The nanobody in this study covered a surface of a putative bacterial endonuclease made up of β-strands, parts of neighbouring helices and the C-terminal loops. All binding outcomes were inferred from computed structures, and nothing was measured experimentally.

Target sequence: MVQHRYFVTIVANANRTIYIGVTSDLEQRIQQHSAKTFAGFTAQYGLSQLVYFEEFGDVRDAIEREKQLKGFRRAKKVALIEAQNPHWEDVAADWFS

Starting nanobody: QVQLQESGGGLVQAGDSLRLSCAASGRTSGINFMGWFRQAPGKEREFVAGIYLSIGRTHYADFVKGRFTISRDNVKNTVYLQMNSLKPEDTAVYYCAANDQLVGVRRAESMSYWGQGTQVTVSS

A model of the two together, with the target as the first chain:
């Protein structure tokens, strides 16, 4: 039986610049970000961390939510994050320890 | 609100196994972590095992690693604690707990919801 799980993610750097995306493999996505791809990624994004996510069973719902979130003003994105992560901490910090 | 219902506790002899269950009901959509804590008389509540629901990753306290296994079945919002090779020092009230915050998930102070607890007693 194949389980289909999709995630809308918010990743932020130290300056709290926000990047919104969709993935079907959250753990792999976090490992790619944590490994910091070669110098290009590090120079472009700095230390980026997962600060928020939502899970979906249907990819269409995840894509629709991603579009909705990308349309939010910054204040609304900030409010969404801070409701479950008030200090913008790395939500995956304890996943691999 | 979220309600947590434990089951499966009881009295067993050293070396026996028990399987605890915790079913979550109510508004569970924001729950990111579920786990088990235990409290022996005169001691503080301590982390036993937990699972991050979205990625399925499990964590165990050092004292139970290798003897206990936490799992989630295909029906969402239920977790199990399989406890093998039980010892008298495992005697405690076992609490299911859940967290609706994205961080700070393995500390008792960080848990948003608690069950009533189920007694596990291991005699020699």
């Amino acid at each position: 039986m194949v389980q289909h799980r999709y995630f809308v993610t918010i990743v932020a750097n130290a300056n709290r610049t926000i990047y919104i995306g969709v993935t079907s493999d959250l753990e792999q996505r976090i490992q790619q970000h944590s490994a910091k791809t070669f110098a290009g990624f590090t120079a472009q994004y700095g230390l980026s961390q997962l600060v928020y996510f939502e899970e979906f069973g249907d990819v269409r719902d995840a894509i629709e939510r991603e579009k909705q979130l990308k349309g939010f003003r910054r204040a609304k994105k900030v409010a969404l994050i801070e409701a479950q992560n008030p200090h913008w901490e790395d939500v995956a910090a304890d996943w691999f320890s | 609100q979220v309600q947590l219902q434990e089951s499966g506790g009881g009295l067993v002899q050293a070396g026996d196994s028990l399987r605890l269950s915790c079913a979550a009901s109510g508004r569970t959509s924001g729950i990111n972590f579920m786990g088990w804590f235990r409290q022996a008389p005169g001691k503080e509540r301590e982390f036993v095992a937990g699972i991050y629901l979205s990625i399925g990753r499990t964590h165990y306290a050092d004292f139970v690693k290798g003897r206990f296994t936490i799992s989630r079945d295909n029906v969402k919002n239920t977790v199990y604690l399989q406890m093998n090779s039980l010892k008298p020092e495992d005697t405690a009230v076992y609490y299911c707990a859940a967290n609706d915050q994205l961080v700070g998930v393995r500390r008792a102070e960080s848990m948003s919801y608690w069950g009533q607890g189920t007694q596990v007693t291991v005699s020699s």

Numbering is sequential along each chain and follows no antibody scheme. Residues belong to the nanobody unless marked as the target's. Each mutant was built from, and compared with, the best design so far.

## Mutant 1

I55T/R57F/L102I/R106I ranked worse than the starting design and was dropped. No reliable binding pose emerged. Previously, I55 and R57 in CDR2 had rested against target W95, with R57 also pairing with target E27. In CDR3, L102 had touched target Y52, F53, Q84 and V91, and R106 had hydrogen-bonded to target S97. No single substitution could be blamed.

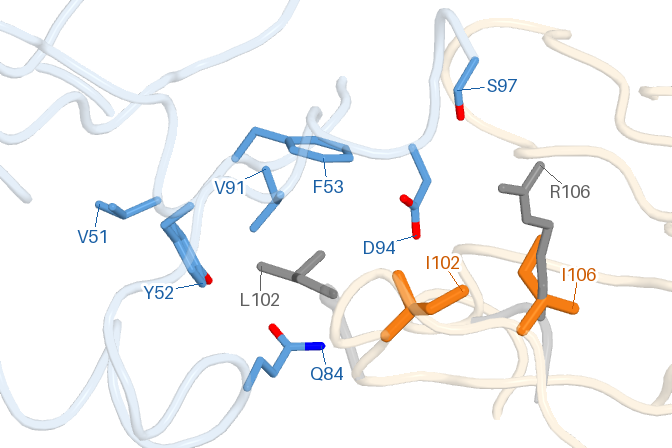
L102I and R106I overlaid on the earlier pose near target F53, V91 and S97, with old side chains gray, new ones orange and target residues blue. Each close-up shows one of several predicted models, with close polar atoms joined by dashes; the description keeps to bonds found in a majority of the models.

## Mutant 2

N32R was predicted to stabilize the complex and was kept. The CDR1 asparagine had only grazed target F53 and Q84, whereas arginine hydrogen-bonded to the target's F53 backbone and to its Q84. This longer reach apparently outweighed the loss of a backbone hydrogen bond from D100 to target Q84.

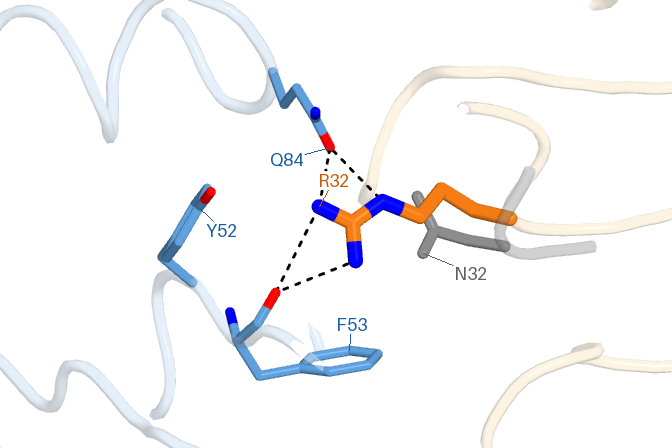
N32R beside target Y52, F53 and Q84.

## Mutant 3

Q101L left the ranking essentially unchanged and was not adopted. Glutamine and leucine both lay against target Q84, suggesting that this CDR3 contact did not need a polar side chain.

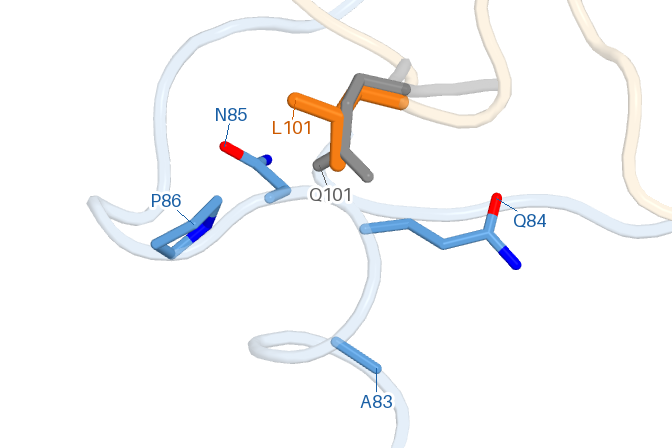
Q101L beside target A83, Q84 and P86.

## Mutant 4

Y52L/L53N/L102N/V103P was expected to be a much weaker binder and was discarded. Its placement on the target was uncertain. Y52 had contacted target W95, L53 had been peripheral, and L102 and V103 had together covered target V91. A polar asparagine and a backbone-constraining proline plausibly suited that nonpolar patch poorly, although neither was tested alone.

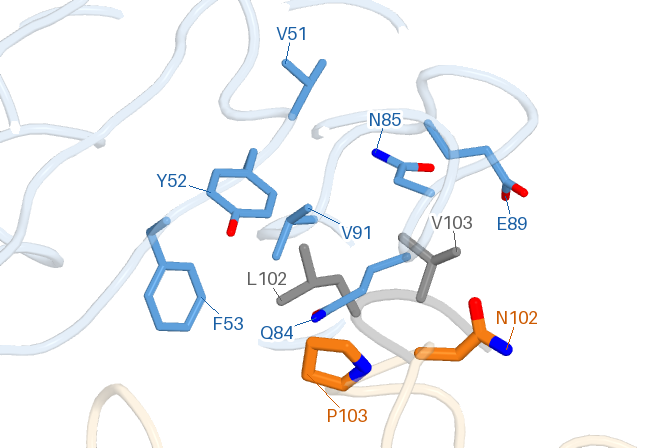
L102N and V103P overlaid on the earlier pose near target F53, E89 and V91.

## Mutant 5

Y52W/D100T/V105I/M111Y ranked better and became the best design so far. Tryptophan kept the tyrosine's contact with target W95 and extended to target F53 and V91. Position 100 still only brushed target Q84, and positions 105 and 111 made no lasting contact.

Elsewhere, R107 gained a salt bridge to target E89 and H59 reached target D94, while S54 lost its hydrogen bond to target E55 and contact with target F53, and R57 left target F96. The larger ring may have covered the hydrophobic surface better, but its contribution was not isolated.

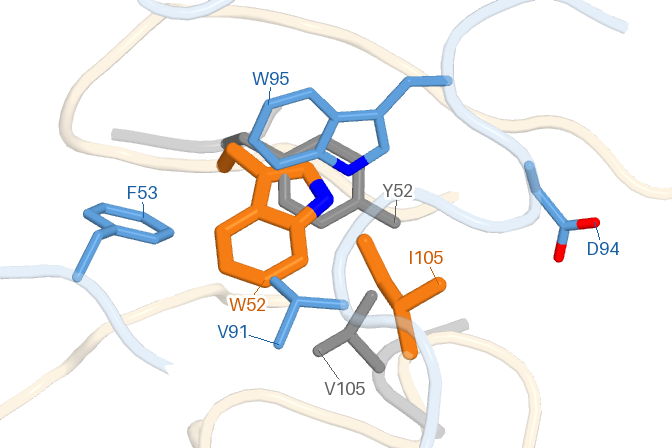
Y52W and V105I with target F53, V91 and W95.

## Mutant 6

R57K/H59F/Q101N/L102V was predicted to destabilize the complex greatly and was set aside. Lysine kept the salt bridge to target E27 but lost target W95, including the backbone hydrogen bond. F59 lost target D94, while N101 still touched target Q84. The shorter V102 gave up target Y52 and Q84, including a backbone-to-backbone hydrogen bond with the latter. W52 also shifted toward target F7 and E55, so the penalty may have had several sources.

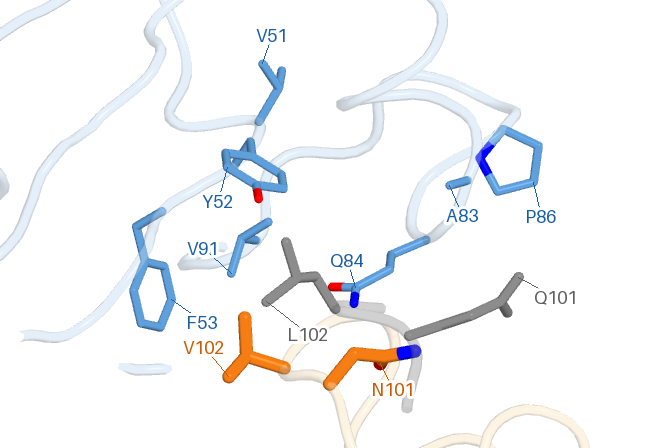
L102V and Q101N near target Y52, F53, Q84 and V91.

## Mutant 7

G56D/Q101L was expected to be a stronger binder and was carried forward. Position 56 in CDR2 made no persistent contact before or after, leucine preserved the contact with target Q84, and S54 settled against target E55. Because Q101L had been neutral in an earlier background, G56D may have contributed indirectly, but the contacts did not show how.

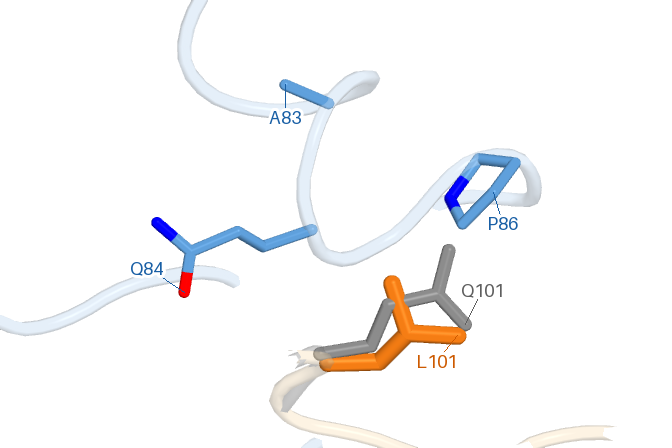
Q101L next to target A83, Q84 and P86.

## Mutant 8

R57A was expected to hurt binding, so arginine stayed. It had formed a salt bridge with target E27, hydrogen-bonded to the target's W95 backbone and leaned on target W95 and F96. Alanine merely skimmed target W95, suggesting that both charge and length were useful here.

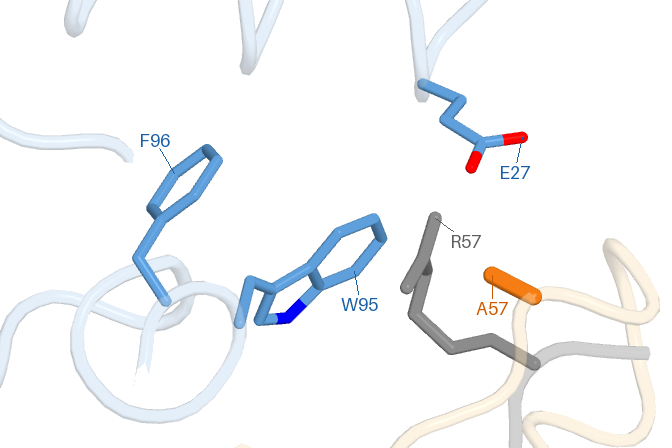
R57A with target E27, W95 and F96.

## Mutant 9

R32E/S54V/L101A/L102F ranked far worse and was rejected. The prediction did not settle on a pose. Glutamate could not donate the hydrogen bonds that R32 had made to target F53 and Q84, and phenylalanine may have crowded the site L102 had filled. The effects of shortening L101 beside target Q84 and replacing S54 beside target E55 could not be separated from these.

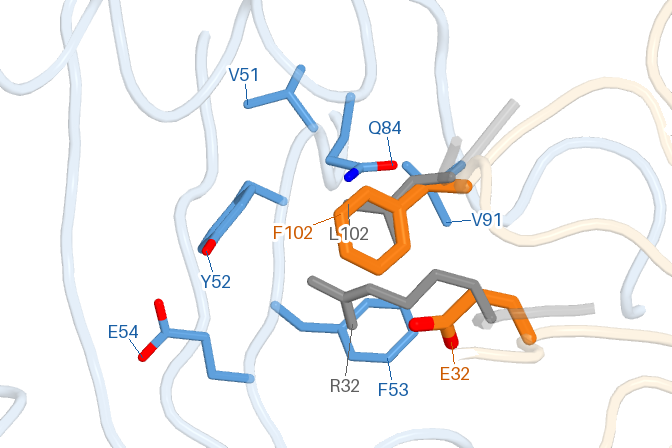
L102F and R32E near target Y52, F53, Q84 and V91.

## Mutant 10

A much weaker binder was predicted for S54D/I55Y, which was not kept. Serine had touched target E55 and made a backbone hydrogen bond to target R5. Aspartate instead placed a negative charge near target E55, probably causing repulsion. Tyrosine retained the isoleucine's contact with target W95 but lost target F7.

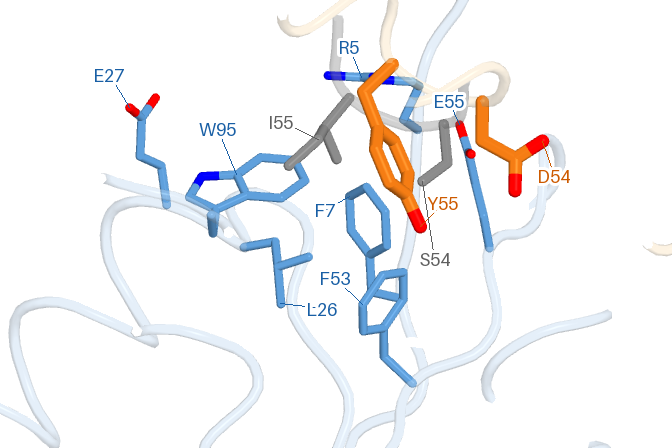
I55Y and S54D among target R5, F7, E55 and W95.

## Mutant 11

R57K/R107Y was expected to hurt binding severely and was abandoned. No dependable pose was obtained. Tyrosine removed the charge that had paired with target E89. Lysine kept a positive charge for target E27 but lacked arginine's flat guanidinium group, which may have mattered beside target W95.

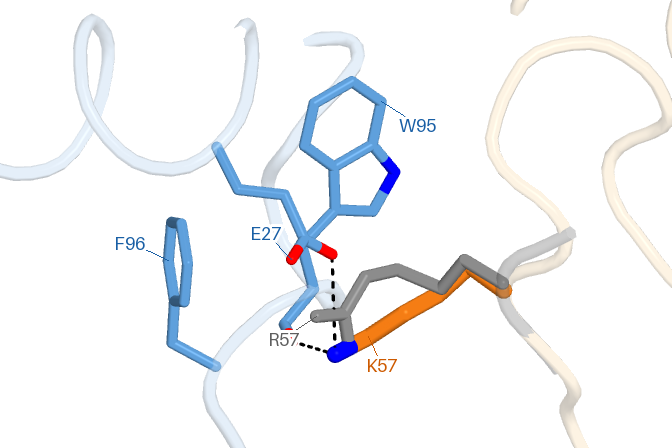
R57K facing target E27, W95 and F96.

## Mutant 12

V103A ranked far worse, and valine was retained. Valine had nestled against target N85, E89 and V91, whereas alanine reached only target E89. Removing its methyl groups probably left this part of the CDR3 interface underfilled.

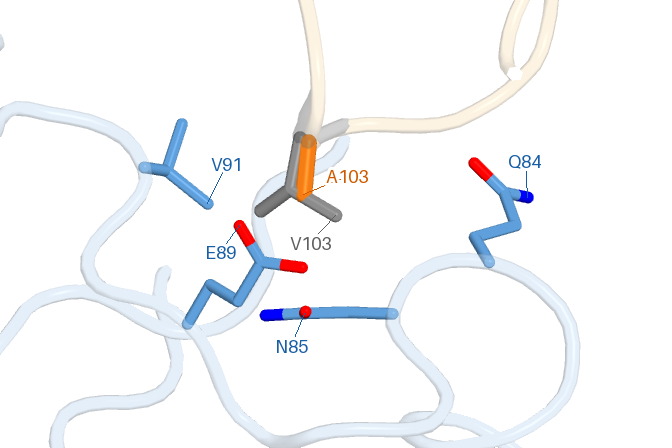
V103A beside target N85, E89 and V91.

## Mutant 13

R32S was predicted to destabilize the complex substantially and was discarded. Serine lost the hydrogen bonds to target F53 and Q84, and a new backbone hydrogen bond from T100 to target Q84 did not compensate. Like the original asparagine, serine appeared too short to span the site.

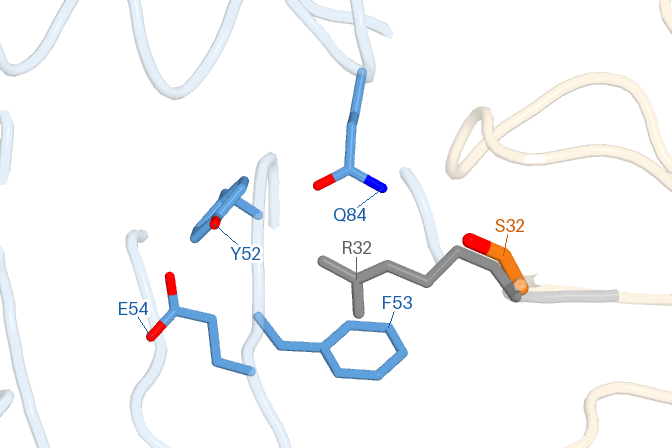
R32S near target F53, E54 and Q84.

## Mutant 14

L101I/R107G was expected to bind much more weakly and was dropped. Isoleucine still met target Q84, but glycine abolished the salt bridge to target E89. V103 also lost target V91, and R106 lost a salt bridge to target D94. Despite added CDR2 contacts, including an S54 hydrogen bond to target E55, the pattern suggested a loosened CDR3.

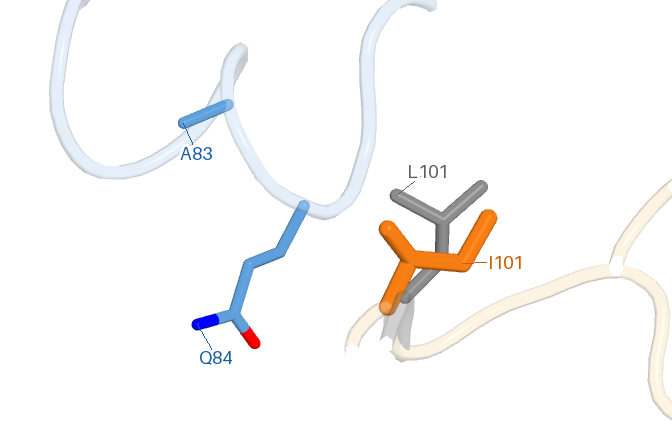
L101I beside target A83 and Q84.

## Mutant 15

I55A/R57I/L101Y/R107H ranked far worse and was not pursued. It could not be positioned reliably. The substitutions shortened the side chain touching target F7 and W95, enlarged the one beside target Q84, and removed the arginines paired with target E27 and E89. Histidine, usually uncharged, was probably a poor replacement in a salt bridge.

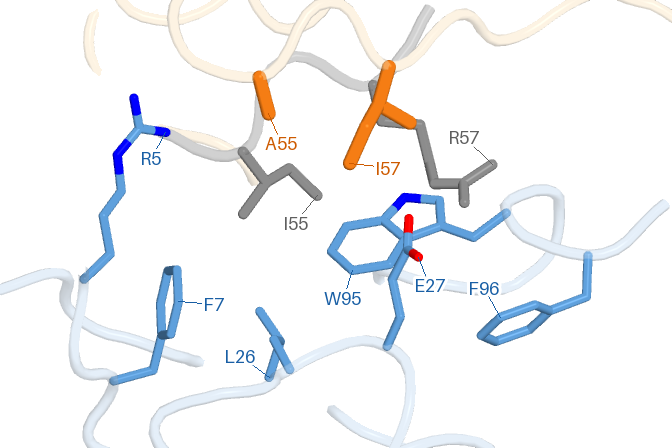
I55A and R57I near target F7, E27 and W95.

## Mutant 16

F33Y/L53S was expected to help binding and became the best design so far. Neither position, in CDR1 and CDR2 respectively, held a stable target contact before or after, and S54 lost its backbone hydrogen bond to target R5. The contacts did not explain the gain.

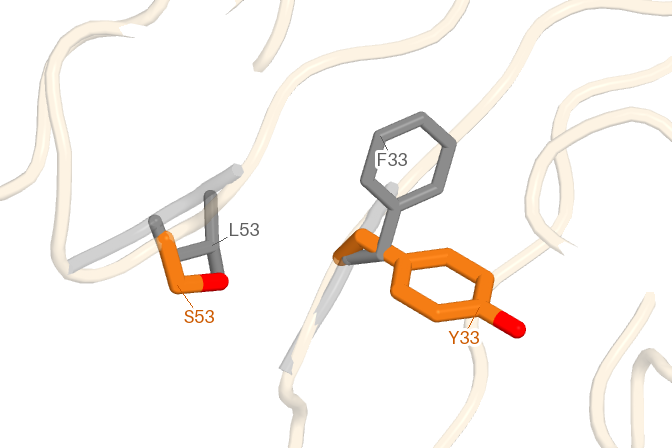
L53S and F33Y, with no target residue close enough to be drawn.

## Mutant 17

Substantial destabilization was predicted for R57V/L102H, which was rejected. The binding pose was unresolved. Valine could not reproduce the arginine's bonds to target E27 and W95, and histidine put a polar ring where leucine had fitted among target Y52, F53 and V91. Either could have contributed.

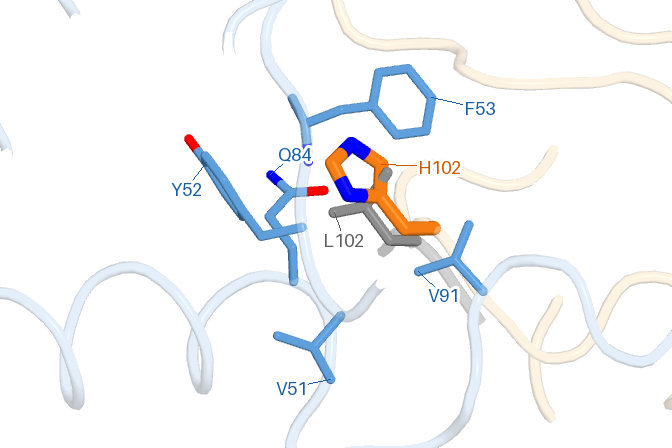
L102H among target Y52, F53, Q84 and V91.

## Mutant 18

S29D/R32N/T100E/V103T ranked worse and was not adopted. Asparagine hydrogen-bonded to target Q84 but lost the target's F53 backbone, and threonine kept target E89 and V91 but lost target N85. Position 29 stayed off the interface and position 100 stayed marginal, while S54 regained its hydrogen bond to target R5. The decline was consistent with the earlier preferences for R32 and V103.

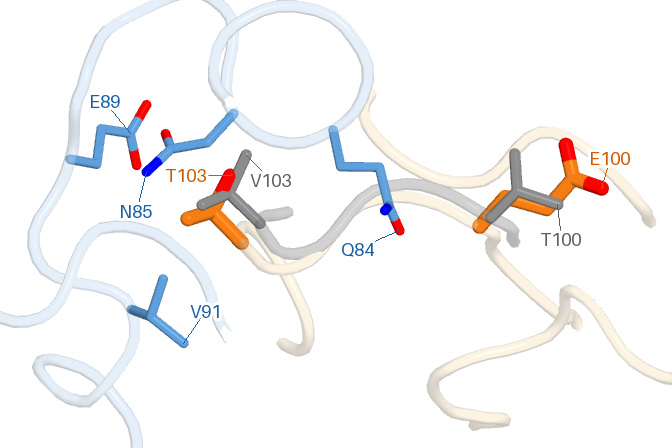
V103T and T100E near target Q84, N85, E89 and V91.

## Best design and target preferences

Mutant 16, carrying N32R/F33Y/Y52W/L53S/G56D/D100T/Q101L/V105I/M111Y, was the best design overall. It ranked far better than the start, and its interface was predicted with confidence.

Final nanobody: QVQLQESGGGLVQAGDSLRLSCAASGRTSGIRYMGWFRQAPGKEREFVAGIWSSIDRTHYADFVKGRFTISRDNVKNTVYLQMNSLKPEDTAVYYCAANTLLVGIRRAESYSYWGQGTQVTVSS

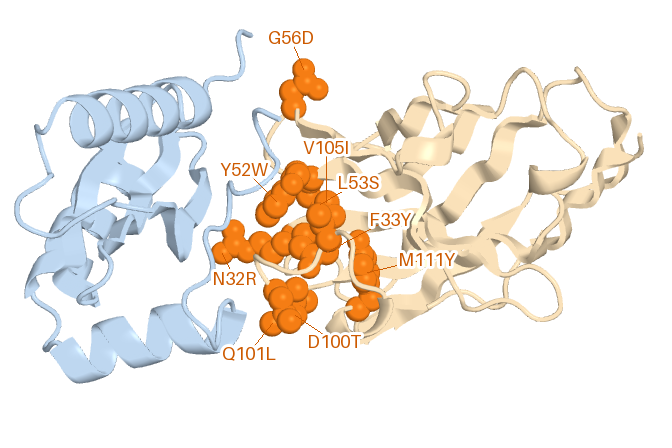
The final complex, with the target pale blue, the nanobody pale orange and side chains that differ from the start as orange spheres.

The predictions favored hydrophobic coverage of target F53, V91 and W95, supported by arginines. Single substitutions gave the clearest evidence: R32 for hydrogen bonds to target F53 and Q84, R57 for target E27 and W95, and V103 for filling the space beside target N85, E89 and V91.

Combined substitutions also pointed to a large aromatic at 52, isoleucine at 55, leucine at 102 and an arginine at 107 to pair with target E89. H59 and R106 engaged target D94, while position 101 accepted glutamine or leucine. The predictions argued against shortening R32, R57 or V103 and, less directly, against replacing L102 or R107 or placing an acidic residue at 54 beside target E55.